Much of the chemical problem at this site lies in placing charge and grease side by side. The target, a MoaD/ThiS family protein from Bacillota, presents arginine and lysine side chains among small hydrophobic ones, across a surface of helices and loops. An antibody Fv has to accommodate both kinds at once. The structures and binding effects described here all come from computation, and none has been measured.

Target sequence: MIRVKIIPPAGSDRSRLDERGWTELPDGATLRDALRVVRCNPAVAKLLLASVNGERVVLTTQLQDGDVIGFFQLCTGG

Starting heavy and light variable domains: VH: QVQLVESGGGLVKPGGSLRLSCAASGFTIRNEGMTWIRQAPGQGLEWVSYIITILNIKYYADSVKGRFTISRDNAKNSLFLQMNSLRVEDTAVYYCAREHDGDEFDVWGQGTTVTVSS VL: DIQMTQSPSSLSASVGDRVTITCRASQSVNKGLNWYQQKPGKAPKLLIYAASNLQSGVPSRFSGSGSGTDFTLTISSLQPEDFATYYCQQVYKITNYTFGQGTRLEIK

A model of the two together, with the target as the first chain:
């Protein structure tokens, strides 16, 4: 098992993340597998520049324990 | 059995219009990226257009921008390409293809031929 | 826009040869690169996705490598059915999923 942190797009399903954004995945899990945890469509994830540890990567990228998954998010006043 | 089938190709004069269709079976296009790709006689593959189907967000190659419109009908599970102001250089076989799981252009149609000629 | 340049434009090889085809992107595409085989009169067939992942049903003699701007498709032992044209495509930047110009492989 690996533990990864997911910072999902606004409106994503967070029910499978703990209160700090962490979830467990099997060894060998990919960015695609993490997207499924938050129910993010793969084409949308590419549009939103899905990244691992600040680097935009392909969705088949294998994850490592401690990886942080992020997306492009607009910083607006509100 | 996952399949894409193009139709609507034909002979048309320069300046004319044509509408291509791509019917999908064995999967739901709503969840995929969908694309049109063309190949002129004896030439290589040229990307034409892409749609993020679930969001209806569309992209076009510069060579067709303003003349071609990609669209979809989720209820009919079908992709379309409206081609206006056609030019001789638009003569090609037109393929539709799906982008599965964000990376895999794994299913292509057989192609439909568009000939633009006086 | 990202331009994809394949090399060579064509080559001839014998059955059993190791064949390499290269693809260069004008800017980094990370591992967002696919390889296709196209036989005359047929639609392209996906061989390799995300630079190095072999598509289901593709023979293991095909392999892909590379990241960033430089990519290679390798056929480890060429077979008669591998006569075809091969294309690379960047799938990293969704605004222009461009193809390389193709490499025609002829069997001696």
């Amino acid at each position: 098992m690996i533990r990864v942190k997911i910072i999902p797009p606004a409106g994503s399903d967070r029910s499978r993340l703990d209160e700090r954004g962490w979830t467990e995945l099997p060894d060998g899990a990919t960015l695609r597998d993490a997207l499924r945890v938050v129910r993010c469509n793969p084409a949308v994830a590419k549009l939103l520049l899905a990244s691992v540890n600040g680097e935009r990567v392909v969705l088949t990228t294998q994850l490592q324990d401690g990886d942080v998954i992020g997306f492009f998010q607009l910083c607006t006043g509100g | 059995q996952v399949q894409l089938v193009e139709s609507g190709g034909g002979l048309v004069k320069p300046g004319g219009s044509l509408r291509l269709s791509c019917a999908a079976s064995g999967f739901t296009i709503r969840n995929e990226g969908m694309t049109w790709i063309r190949q002129a006689p004896g030439q290589g593959l040229e990307w034409v257009s892409y749609i993020i189907t679930i969001l209806n967000i569309k992209y076009y190659a510069d060579s067709v921008k303003g003349r071609f419109t990609i669209s979809r009908d989720n209820a009919k599970n079908s992709l379309f390409l409206q081609m206006n102001s056609l030019r001789v250089e638009d003569t090609a076989v037109y393929y539709c293809a799906r982008e599965h799981d964000g990376d895999e252009f794994d299913v292509w149609g057989q192609g439909t031929t568009v000939t633009v000629s006086s | 826009d990202i331009q994809m340049t394949q090399s060579p434009s064509s080559l001839s090889a014998s059955v059993g040869d190791r064949v390499t085809i290269t693809c260069r992107a004008s800017q980094s595409v990370n591992k967002g690169l696919n390889w296709y085989q196209q036989k005359p009169g047929k639609a392209p067939k996906l061989l390799i996705y995300a630079a190095s992942n072999l598509q289901s049903g593709v023979p293991s003699r095909f392999s892909g490598s590379g990241s960033g701007t430089d990519f290679t498709l390798t056929i480890s032992s060429l077979q008669p059915e591998d006569f075809a044209t091969y294309y690379c495509q960047q799938v990293y930047k969704i605004t222009n999923y461009t193809f390389g110009q193709g490499t025609r492989l002829e069997i001696k």

Residues are numbered sequentially along each chain, not by an antibody scheme. Binder residues are marked heavy or light.

In the starting model, heavy CDR-H3 lays acidic side chains against the target's helical Arg32, Arg36 and Lys46. CDR-H2 rests on the target's Ala43, Val44 and Leu47, while the light chain reaches Lys46 and the loop from Arg56 to Thr60. Each trial makes a mutation in the baseline, meaning the best design so far, and is compared with it.

## Trial 1: A longer acid

What does an extra methylene do in CDR-H3? Heavy Asp103Glu outperforms the starting design in silico. The aspartate forms a salt bridge with the target's Arg32. Glutamate keeps it, and also packs against the target's Leu59 and hydrogen-bonds to that residue's backbone. The added reach probably lets one side chain serve both helix and loop. This mutation joins the baseline.

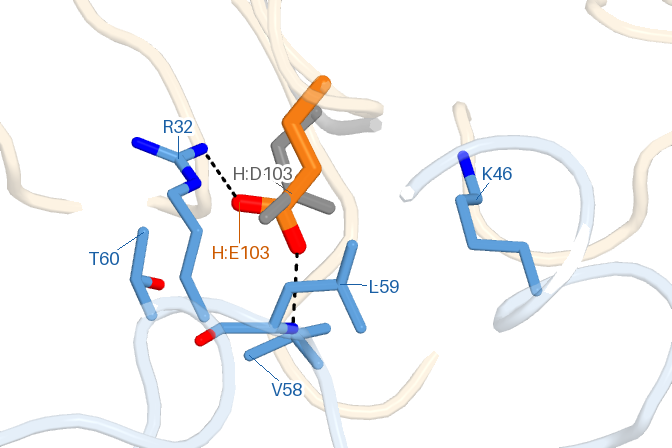
Heavy Asp103Glu, with the old side chain in gray, the new one in orange and the target's Arg32, Lys46, Val58, Leu59 and Thr60 in blue. These views use one predicted model apiece and draw its polar contacts as dashes; the description keeps to bonds found in a majority of the models.

## Trial 2: Moving a branch

Does it matter where a CDR-H2 side chain branches? Heavy Leu55Ile is predicted to be neutral. Both isomers lie against the target's Val44, which suggests that this hydrophobic contact tolerates a small change of shape. The baseline keeps leucine.

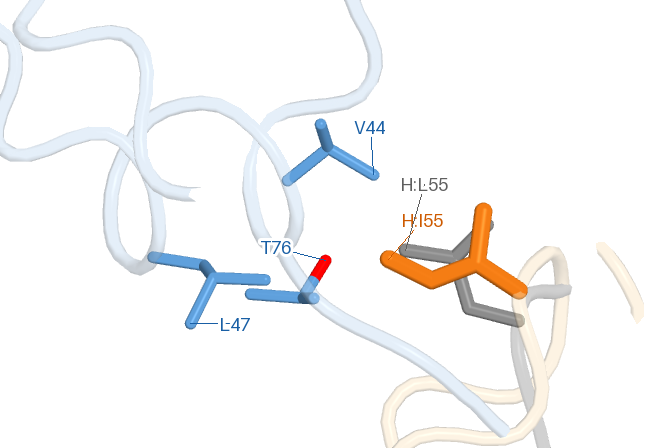
Heavy Leu55Ile near the target's Val44, Leu47 and Thr76.

## Trial 3: Glycine in CDR-L3

Can a residue that interacts through its backbone do without a side chain? Light Val91Gly ranks far lower. The valine's backbone hydrogen-bonds to the target's Lys46, but with glycine the model cannot place the complex reliably. Glycine has the same bonding groups, so the valine side chain may be needed to hold them in position.

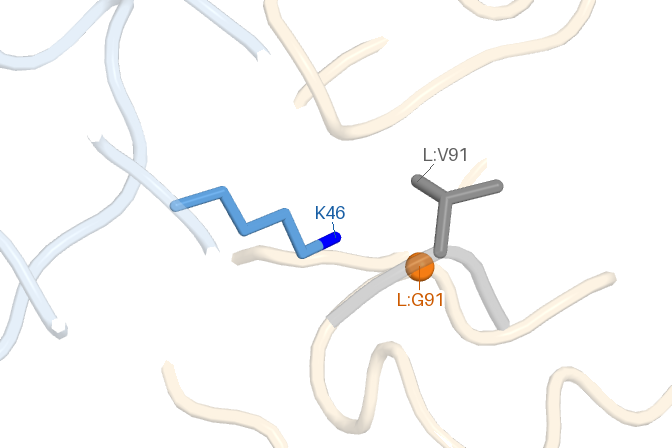
Light Val91Gly beside the target's Lys46.

## Trial 4: Adding bulk in CDR-L1

Is there room for a side chain next to the target's loop? Light Gly32Ile is predicted to be strongly deleterious. The glycine only grazes the target's Val58, and the isoleucine variant yields no dependable binding arrangement. Although isoleucine suits valine chemically, it may crowd this spot or distort CDR-L1.

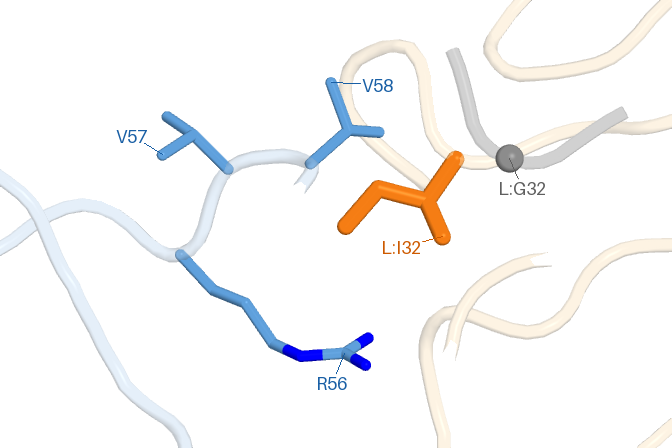
Light Gly32Ile alongside the target's Arg56, Val57 and Val58.

## Trial 5: A smaller hydroxyl residue

Can threonine stand in for a CDR-H2 tyrosine? The predicted effect of heavy Tyr50Thr is strongly negative. Tyrosine just brushes the target's Ala43, and threonine makes no consistent contact. Elsewhere, heavy Glu103 gains packing against the target's Val58, while light Ala50 loses its contact with Thr60 on the target. Changes so far afield hint that the ring supports the shape of the binding surface.

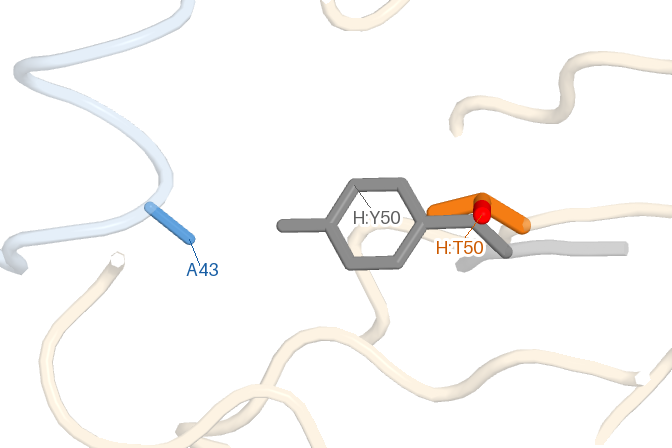
Heavy Tyr50Thr near the target's Ala43.

## Trial 6: An acid facing arginine

What happens when a negative charge is placed by the target's Arg56? Light Tyr92Glu underperforms badly in silico. The CDR-L3 tyrosine packs against Arg56 and makes a backbone hydrogen bond to it. With glutamate, the model no longer settles on a convincing complex. A flat ring can lie along an arginine side chain, and an opposite charge apparently cannot replace that fit.

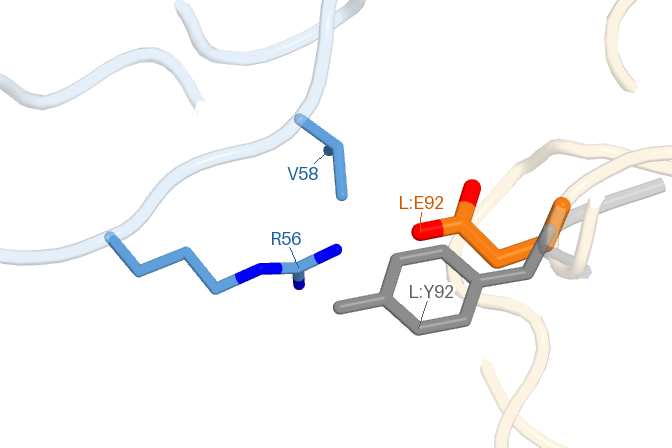
Light Tyr92Glu with the target's Arg56 and Val58.

## Trial 7: Tryptophan in CDR-L3

How does light position 91 respond to a much larger residue? Light Val91Trp is predicted to weaken binding sharply. Valine's backbone hydrogen bond to the target's Lys46 again gives way to an uncertain placement. Since glycine and tryptophan both fare poorly, the position probably needs a side chain of moderate size.

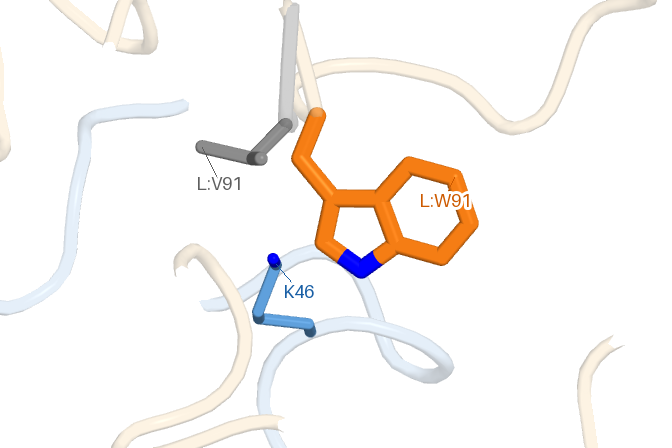
Light Val91Trp, laid onto the earlier design's pose, beside the target's Lys46.

## Trial 8: From acid to amide

Does CDR-H3 need all its negative charge? Heavy Glu104Gln ranks about level with the baseline. The salt bridge to the target's Arg32 becomes a hydrogen bond, and heavy Asp101 picks up a salt bridge to the same arginine. Neighboring acids seem able to compensate. Glutamate stays in the baseline.

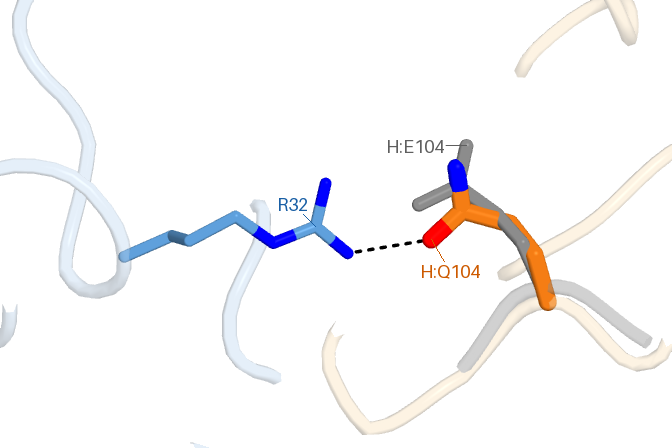
Heavy Glu104Gln next to the target's Arg32.

## Trial 9: A charge in CDR-H2

Can arginine take over a leucine's role? Heavy Leu55Arg ranks much lower. Leucine sits against the target's Val44, whereas the arginine variant has no trustworthy docked structure. Given that isoleucine is tolerated, the likely trouble is a long, charged side chain on a hydrophobic patch of an already basic site.

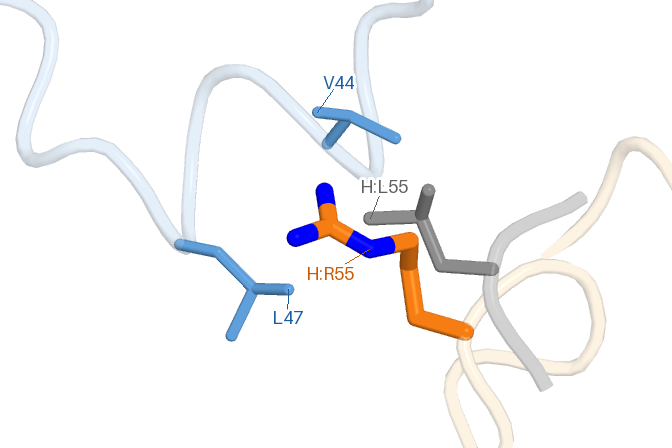
Heavy Leu55Arg near the target's Val44 and Leu47.

## Trial 10: Trimming an asparagine

How much does a glancing CDR-L1 contact contribute? Light Asn30Ala is predicted to be deleterious. Asparagine skims the target's Arg56, Val57 and Val58, and alanine keeps no stable contact with the target. The amide may offer the loop a polar partner that a methyl group cannot, though such faint contacts leave the cause uncertain.

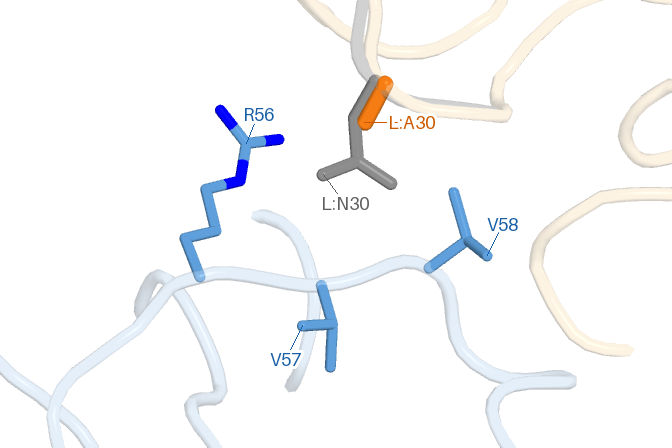
Light Asn30Ala opposite the target's Arg56, Val57 and Val58.

## Trial 11: An acid facing lysine

What if the target's Lys46 meets a carboxylate in place of a phenol? Light Tyr97Asp has a large negative predicted effect. The CDR-L3 tyrosine hydrogen-bonds to Lys46, and with aspartate the complex cannot be modelled with confidence. Aspartate is much shorter and may fall short of the lysine, which already has a salt bridge with heavy Glu99.

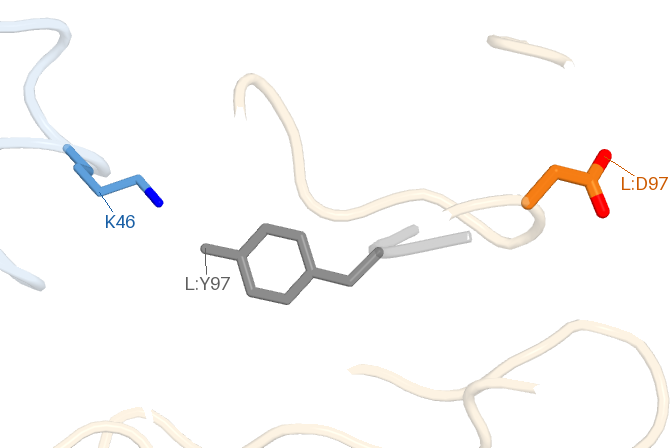
Light Tyr97Asp, laid onto the earlier design's pose, with the target's Lys46.

## Trial 12: A ring at the edge

Does a bigger CDR-H2 residue make more of a marginal contact? Heavy Ile54Tyr underperforms by a wide margin in silico. Both side chains only graze the target's Asn41 and Val44. Across the interface, light Asn30 gains a hydrogen bond to the backbone of the target's Arg56, and light Ala50 loses its packing on the target's Thr60. The binder may shift a little, but these contacts do not account for so large a drop.

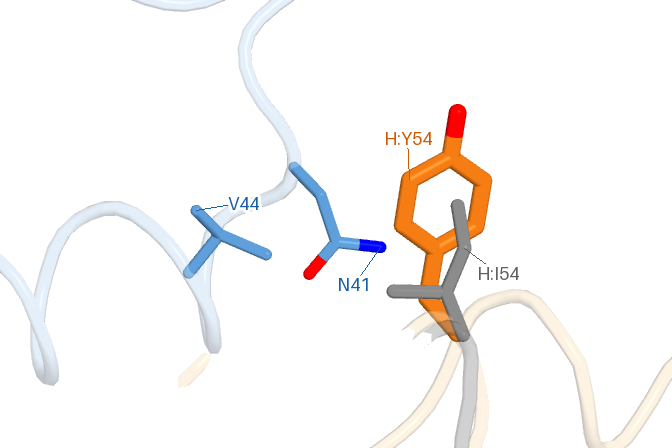
Heavy Ile54Tyr near the target's Asn41 and Val44.

## Trial 13: One carbon fewer

What does shortening an isoleucine in CDR-H2 do? Heavy Ile52Val is predicted to leave binding about unchanged. Isoleucine packs against the target's Ala43 and Leu47, while valine reaches only Ala43. Touching Leu47 from this position thus appears dispensable. The baseline retains isoleucine.

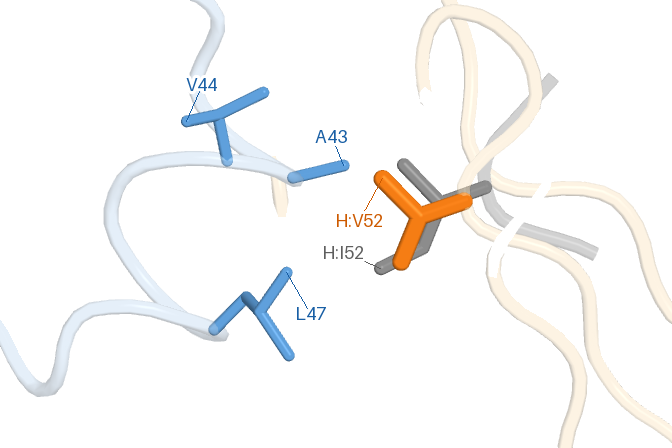
Heavy Ile52Val with the target's Ala43, Val44 and Leu47.

## Trial 14: A polar swap in CDR-L3

Can a smaller, polar branched residue replace isoleucine? Light Ile94Thr is predicted to weaken binding severely. In the baseline, the isoleucine nestles against the target's Lys46 and Leu47, but threonine leaves the binder without a reliable placement. The hydrocarbon stem of lysine and the adjacent leucine form a greasy surface, which threonine probably covers poorly.

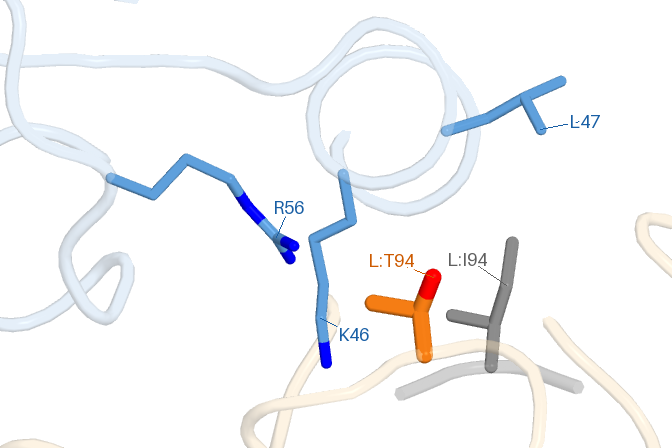
Light Ile94Thr among the target's Lys46, Leu47 and Arg56.

## Trial 15: Removing a hydroxyl

Which part of the tyrosine at light position 92 matters? Light Tyr92Phe is predicted to be beneficial. Phenylalanine keeps the backbone hydrogen bond and packing with the target's Arg56, and extends its packing to Val57 and Val58. Heavy Glu103 now also rests on Val58, and light Asn30 hydrogen-bonds to that target residue's backbone.

Without its hydroxyl, the ring plausibly sits more snugly against the valines. Together with the glutamate result, this points to the aromatic ring as the useful part. The mutation is carried into the baseline.

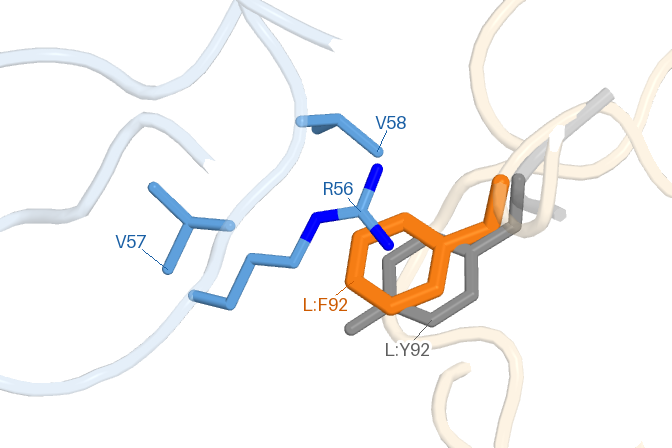
Light Tyr92Phe against the target's Arg56, Val57 and Val58.

## Trial 16: An aromatic at light 94

Does phenylalanine also suit this nearby CDR-L3 position? Light Ile94Phe ranks far below the baseline. The ring packs against the target's Lys46 and Leu47 just as isoleucine does, so the contacts alone do not explain the loss. With threonine also faring badly, the position seems to need isoleucine's shape as well as its hydrophobicity.

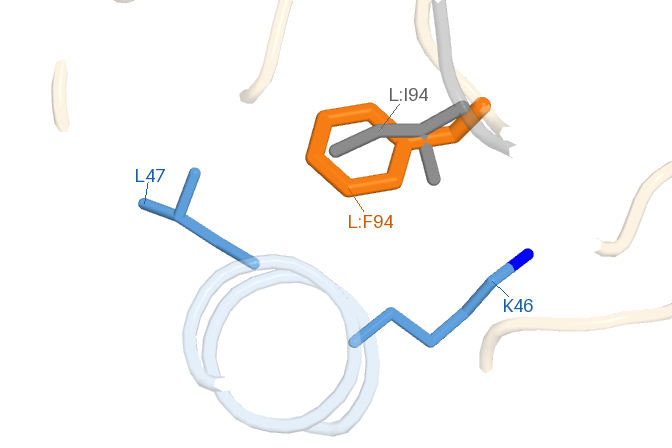
Light Ile94Phe beside the target's Lys46 and Leu47.

## The resulting design

The best design carries heavy Asp103Glu + light Tyr92Phe and ranks far higher in silico than the start, with a moderately confident predicted interface. Both mutations extend contact with the target's loop, and in this model heavy Glu103 also hydrogen-bonds to Thr60 there.

Final sequences: VH: QVQLVESGGGLVKPGGSLRLSCAASGFTIRNEGMTWIRQAPGQGLEWVSYIITILNIKYYADSVKGRFTISRDNAKNSLFLQMNSLRVEDTAVYYCAREHDGEEFDVWGQGTTVTVSS VL: DIQMTQSPSSLSASVGDRVTITCRASQSVNKGLNWYQQKPGKAPKLLIYAASNLQSGVPSRFSGSGSGTDFTLTISSLQPEDFATYYCQQVFKITNYTFGQGTRLEIK

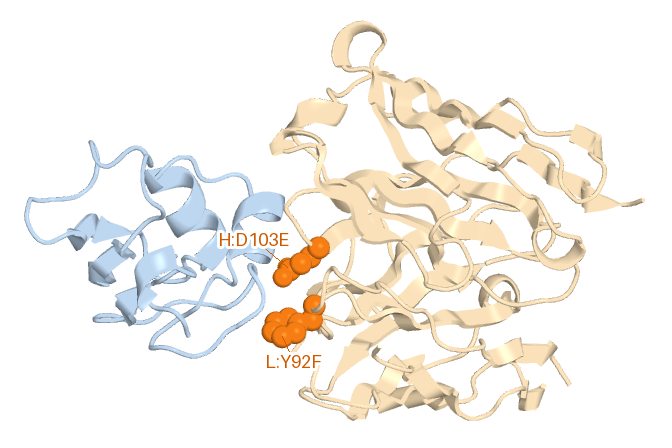
The whole final complex, with the target in pale blue, the binder in pale orange and the side chains that differ from the start as orange spheres.

## What this target wants from a binder

The predictions favor an acidic CDR-H3 facing the target's basic helices. Heavy Glu99 pairs with Lys46, heavy Asp101 with Arg36, and heavy Glu103 with Arg32, where glutamate's length also reaches the loop. Heavy position 104 accepts an acid or an amide.

Around the target's Lys46 and Leu47, they favor closely fitted side chains: light Val91, Ile94 and Tyr97. Along the loop from Arg56 to Val58, they favor phenylalanine at light 92, asparagine at light 30 and glycine at light 32. In CDR-H2, heavy 52 and 55 tolerate modest aliphatic swaps, while heavy Tyr50 and Ile54 are best kept despite their faint contacts.

The changes the predictions argue against are trading light-chain rings for acids just because a basic residue is near, putting arginine against the target's Val44, and making large size changes at light 32, light 91, heavy 50 or heavy 54. What they reward is a small adjustment that preserves existing contacts and reaches further along the target's loop.